A phenylalanine on a helix of the target, a J domain-containing protein from the PVC group, lies at the centre of the site, surrounded by hydrophobic side chains of a 65-residue minibinder. All structures and binding effects described here are computed, and none has been measured.

The target sequence is: MSEITIDEYCFKVTVHPWIDGRCVLWFRNQCQHKQFEALGRFTHFDKRAVLFFIARYATSPELRHEIELRRFERQLDRLNDKFFDDIERHSRADKTAAFRSLFNLDTEIDPQALARRRRILARKFHPDAGGDHRAMSLINEAYEHLSQTLTPV

The starting binder, and first parent sequence, is: SEKWTARSIIQYFYEELKKAGYKGEALKLLEEARRARTSEAVLSVLRKAWQAMAKELGLNASPEQ

The first variant changes proline 63 to glycine and glutamate 64 to leucine in the binder's C-terminal tail, with a predicted loss. Pro63 rests against target Gly40, Arg41, Phe42 and Phe53. Leu64 takes over this patch, but binder Ser62 and Gln65 lose their packing, suggesting that the more flexible tail shifts.

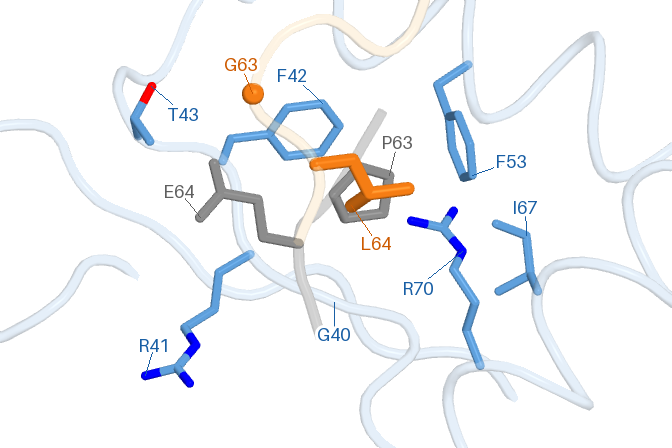
Proline 63 to glycine and glutamate 64 to leucine near target Phe42 and Phe53, with old side chains gray, new ones orange and target residues blue. Here and below, any dashes link polar atoms that lie close in one sampled model; the text follows the consensus of the predictions, so the two can differ.

Changing tyrosine 12 to lysine and glutamate 64 to glutamine gives a large predicted loss. No reliable complex is modelled. Tyr12, in the binder's first helix, covers target Leu51, which may be a poor partner for a charged replacement.

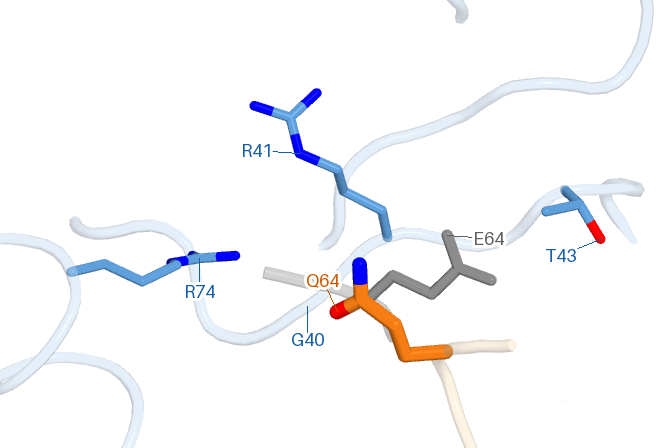
Glutamate 64 to glutamine beside target Arg41 and Arg74.

For tyrosine 12 to glutamate with leucine 59 to asparagine, the predicted effect is strongly negative. The binder cannot be placed reliably, plausibly because polar groups replace the side chains covering target Leu51 and the central Phe52.

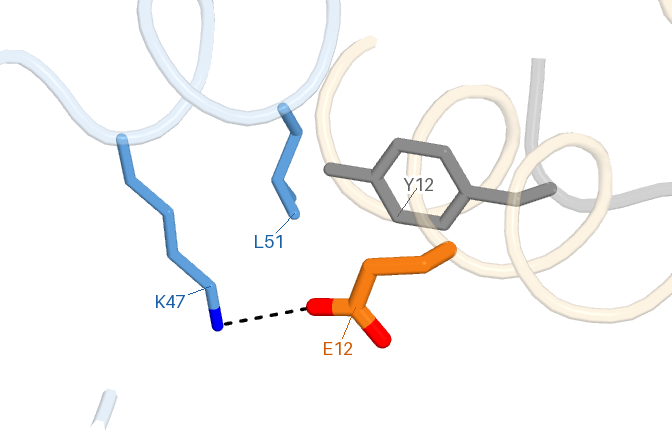
Tyrosine 12 to glutamate near target Lys47 and Leu51.

Combining glutamate 2 to phenylalanine, phenylalanine 13 to glutamate, leucine 59 to threonine and glutamine 65 to tyrosine brings a large predicted loss. The edits span both binder termini and its contacts with target Leu51 and Phe52, and without a dependable structure the cause remains unresolved.

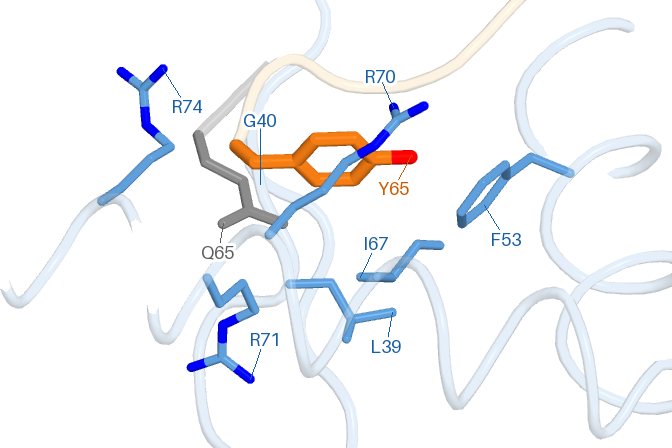
Glutamine 65 to tyrosine near target Arg71 and Arg74.

Changing tryptophan 50 to glutamine, leucine 59 to valine, serine 62 to tyrosine and glutamine 65 to isoleucine yields a predicted gain and a new parent sequence. Binder Gln50 and Val59 still meet target Phe52. Tyr62 reaches beyond target Phe53 to Leu63 and Ile67 and hydrogen-bonds to Arg70, while binder Ile65 lies against target Ile67, Arg70 and Arg71. Broader hydrophobic packing by the tail may help, although no edit is isolated.

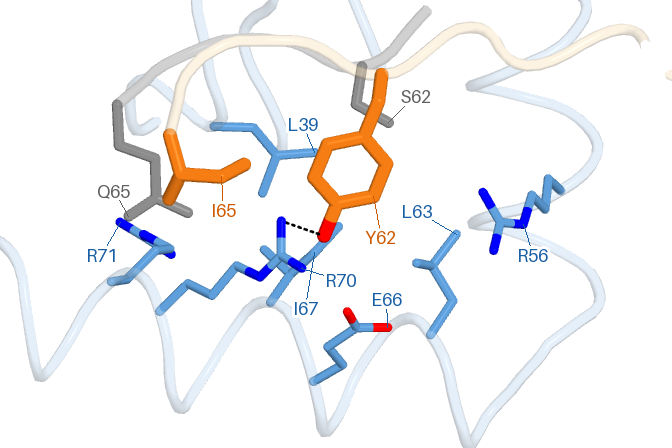
Serine 62 to tyrosine and glutamine 65 to isoleucine near target Ile67 and Arg70.

With glutamate 31 to glutamine and arginine 47 to lysine, the predicted effect is positive, and both edits are kept. Binder position 31, in the second helix, makes no lasting contact, and position 47, in the third, touches target Thr59 either way. The contacts do not explain the gain.

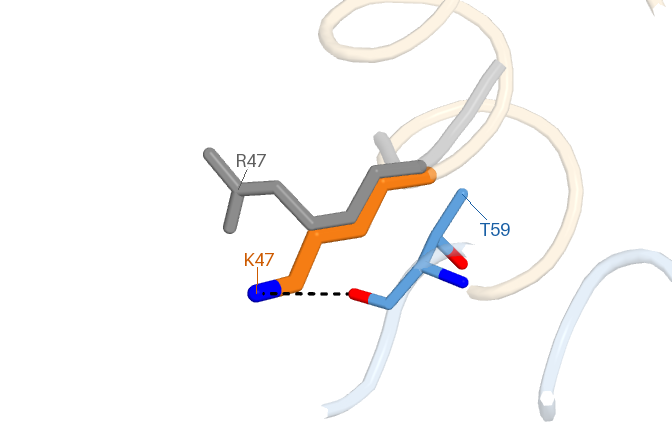
Arginine 47 to lysine beside target Thr59.

Tyrosine 12 to glutamate with tyrosine 62 to tryptophan produces a large predicted loss. No trustworthy pose remains. The edits remove the ring lying on target Lys47, Arg48 and Leu51, and the hydroxyl bonded to target Arg70. Charge at binder position 12 is a recurring suspect.

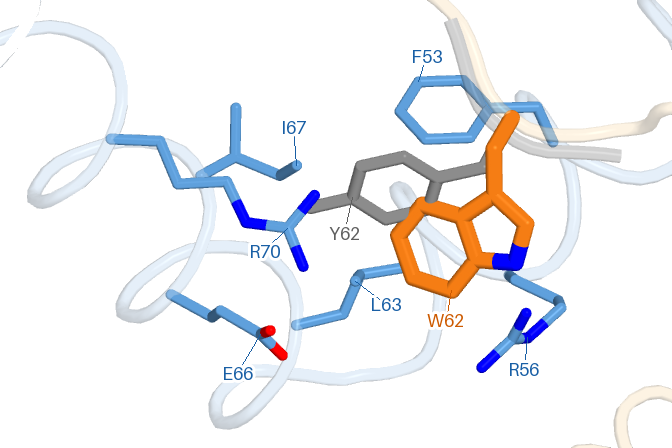
Tyrosine 62 to tryptophan near target Phe53 and Arg70.

Valine 59 to leucine, alanine 61 to proline, tyrosine 62 to glycine and glutamate 64 to isoleucine together leave predicted binding about the same, so the parent sequence stands. Binder positions 61 and 62 give up hydrogen bonds to target Arg56 and Arg70, while Ile64 adds packing against target Arg41. The lost bonds may be dispensable or compensated.

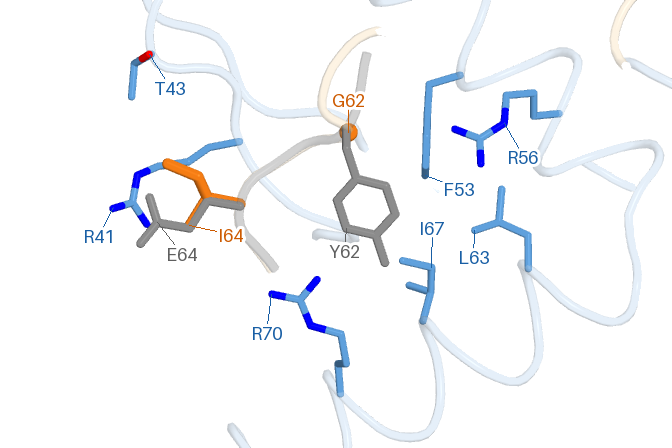
Tyrosine 62 to glycine and glutamate 64 to isoleucine near target Arg41 and Arg70.

Changing leucine 27 to glutamate and glutamine 50 to threonine gives a predicted gain, and both enter the parent sequence. Binder Thr50 keeps target Phe52 and Arg56 and adds Ala55, perhaps through its methyl group. Glu27 has no stable target contact, but its charge could complement this arginine-rich site from a distance.

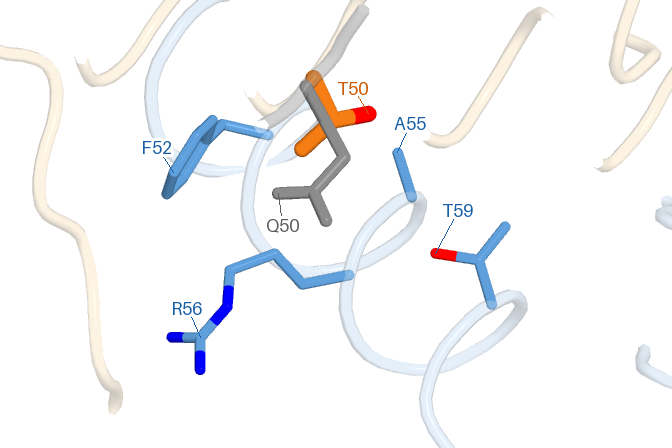
Glutamine 50 to threonine near target Phe52, Ala55 and Arg56.

The variant with alanine 6 to glycine and glutamate 64 to lysine is predicted to be neutral and is set aside. Binder position 6 only grazes the target either way. Lys64 preserves the bond to target Arg41, which joins main chains and needs no particular side chain.

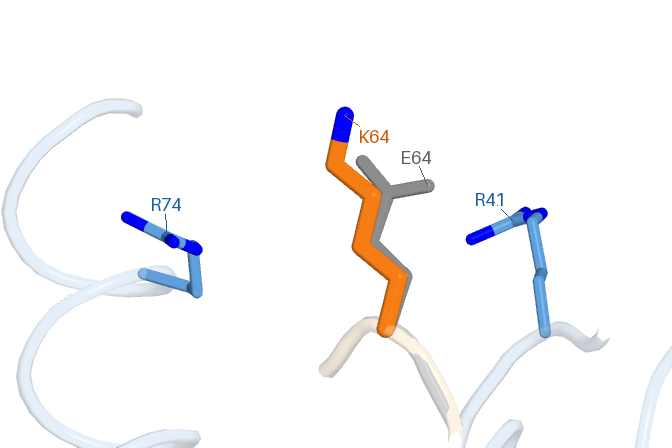
Glutamate 64 to lysine near target Arg41 and Arg74.

Glutamate 2 to lysine, alanine 6 to valine, leucine 46 to isoleucine and alanine 61 to valine cause a large predicted loss. Binder Lys2 bonds to the backbone of target Glu3 and Thr5 but releases Ser2, and binder Ile46 loses target Ile6 while meeting Arg56. Branching close to the backbone at helical positions 6 and 46 may disturb the fit.

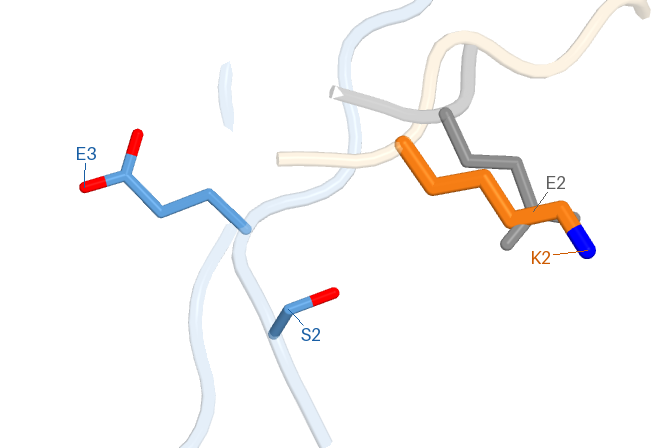
Glutamate 2 to lysine near target Ser2 and Glu3, with the old binder superimposed on the new pose.

Tryptophan 4 to arginine with threonine 50 to tryptophan makes little predicted difference and is not retained. Binder Arg4 keeps the backbone bond to target Thr5 but loses Lys47 and Leu51. A new hydrogen bond from binder Trp50 to target Thr59 may offset this.

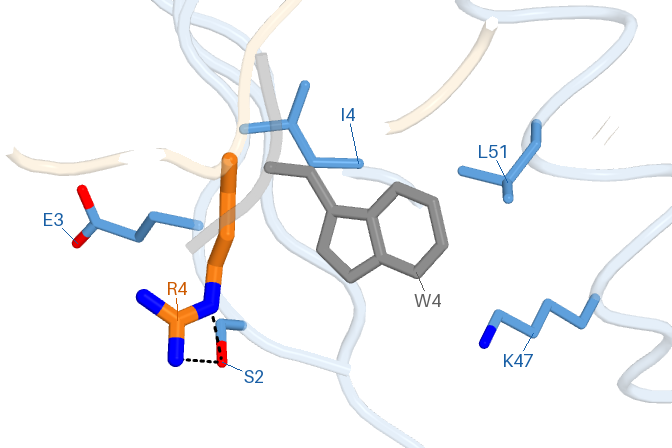
Tryptophan 4 to arginine near target Ile4, Lys47 and Leu51.

For tyrosine 12 to phenylalanine, leucine 46 to isoleucine, tyrosine 62 to leucine and proline 63 to arginine, the predicted effect is negative. Binder Phe12 and Ile46 keep their partners, pointing tentatively to the tail. There Leu62 trades target Leu63 and Arg70 for Phe53, and binder Arg63 retains only target Arg41 from the proline's patch.

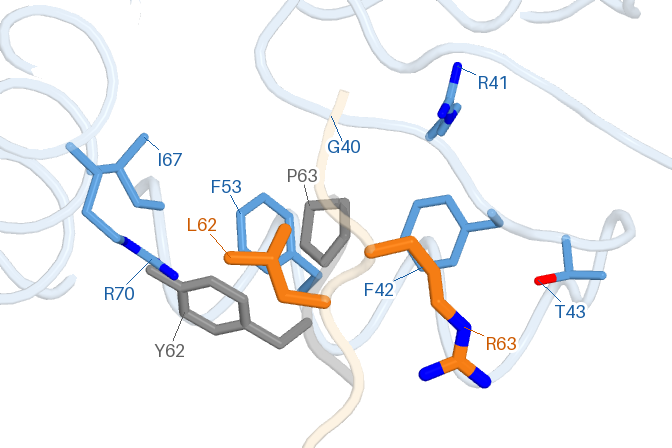
Tyrosine 62 to leucine and proline 63 to arginine near target Arg41, Phe42 and Phe53.

Changing lysine 47 to glutamate and asparagine 60 to histidine has no clear predicted effect, and the parent sequence remains. Binder position 47 meets target Thr59 with either charge, and loop position 60 still only brushes target Phe52.

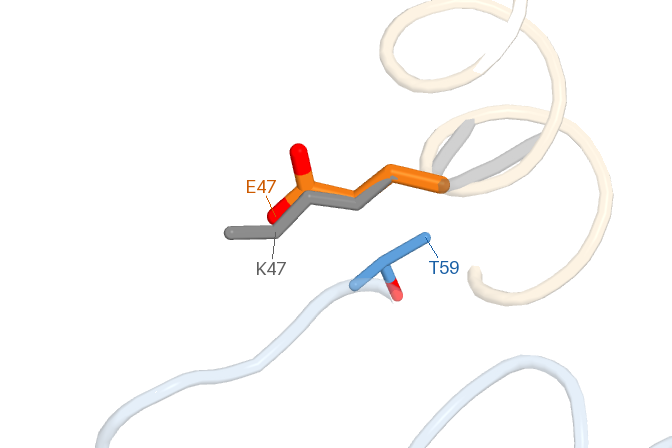
Lysine 47 to glutamate beside target Thr59.

With glutamate 2 to tyrosine and glutamate 64 to phenylalanine, predicted binding holds level, and neither edit is kept. Binder Tyr2 loses the hydrogen bonds to target Ser2 and Glu3, while Phe64 stays bonded to target Arg41 and adds Thr43, possibly in compensation.

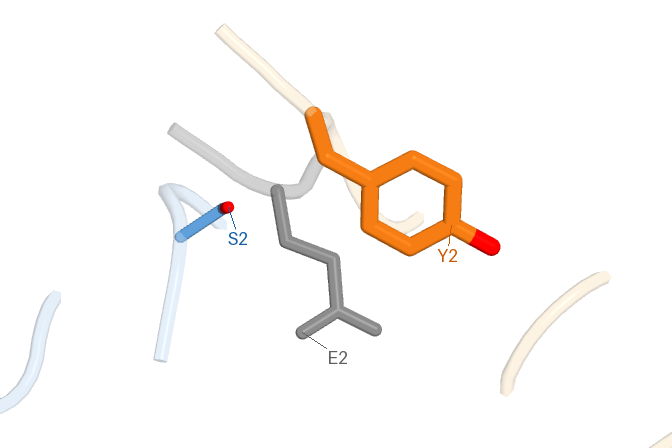
Glutamate 2 to tyrosine beside target Ser2.

Alanine 54 to glycine with alanine 61 to methionine is neutral in the prediction and is not adopted. Binder Met61 extends from target Ala49 to Phe42 and Phe53, but Gly54 lacks the methyl group that meets target Phe52, so the effects may cancel.

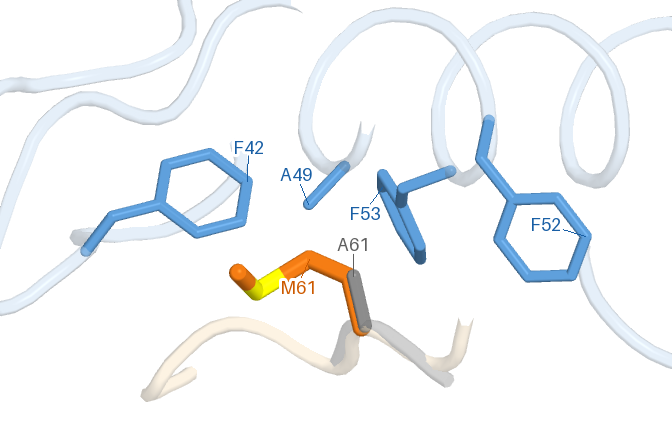
Alanine 61 to methionine near target Phe42, Ala49 and Phe53.

Changing phenylalanine 13 to leucine and glutamate 16 to asparagine brings neither predicted gain nor loss, leaving the parent sequence in place. Binder Leu13 withdraws from target Leu51, Phe52 and Ala55, and Asn16 touches target Arg48 without the former salt bridge. These first-helix interactions apparently contribute little.

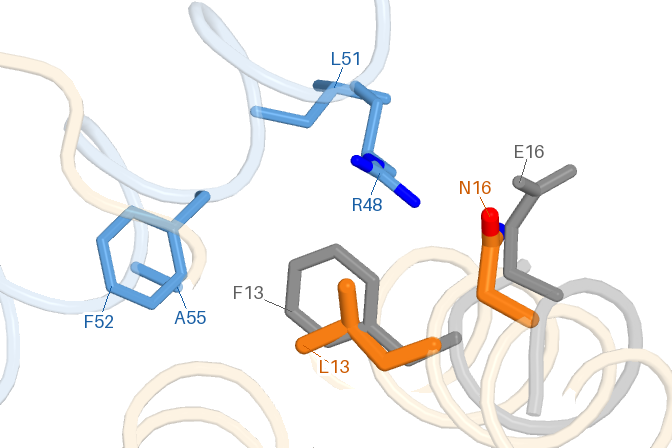
Phenylalanine 13 to leucine and glutamate 16 to asparagine near target Arg48 and Phe52.

For phenylalanine 13 to aspartate with glutamate 16 to methionine, the prediction is essentially unchanged, and the edits are dropped. Neither new side chain holds a steady contact, again suggesting that the ring and the salt bridge to target Arg48 are dispensable.

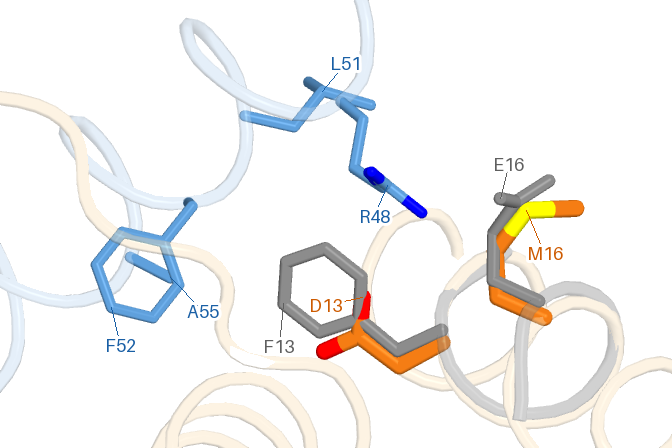
Phenylalanine 13 to aspartate and glutamate 16 to methionine near target Arg48 and Leu51.

Glutamate 16 to tryptophan with tyrosine 62 to glutamine shows no appreciable predicted change and is not carried forward. Binder Trp16 lies against target Arg48 without pairing charges, and Gln62 moves from target Leu63 and Arg70 to Phe53. Both positions appear tolerant.

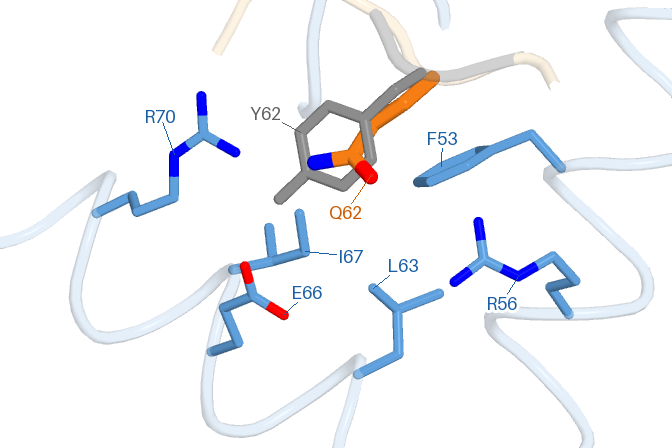
Tyrosine 62 to glutamine near target Phe53, Leu63 and Arg70.

The best design, with a large predicted gain over the start and a confidently modelled interface, carries Glu27, Gln31, Lys47, Thr50, Val59, Tyr62 and Ile65: SEKWTARSIIQYFYEELKKAGYKGEAEKLLQEARRARTSEAVLSVLKKATQAMAKELGVNAYPEI

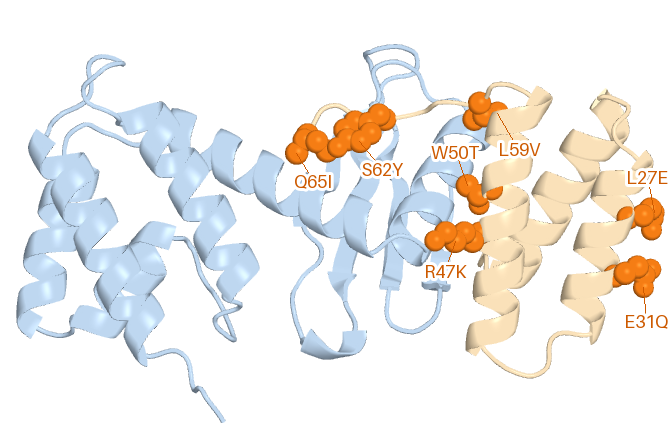
The final complex, with the target pale blue, the binder pale orange and side chains that differ from the start as orange spheres.

The predictions favor a binder that covers target Leu51, Phe52 and Ala55 with largely nonpolar surface, using an aromatic ring at binder position 12, leucine at 46, a compact threonine at 50 and an aliphatic residue at 59. In the tail, they favor Pro63 against target Phe42 and Phe53, and Tyr62 with Ile65 along the helix bearing target Arg70, although the tyrosine appears replaceable. Binder positions 2, 4 and 64 supply backbone hydrogen bonds and, like 13, 16 and 47, accept varied side chains in some combinations. The changes to avoid are charge at 12, polar residues at 59, isoleucine at 46 and removal of Pro63, with the caution that each is seen only alongside other edits.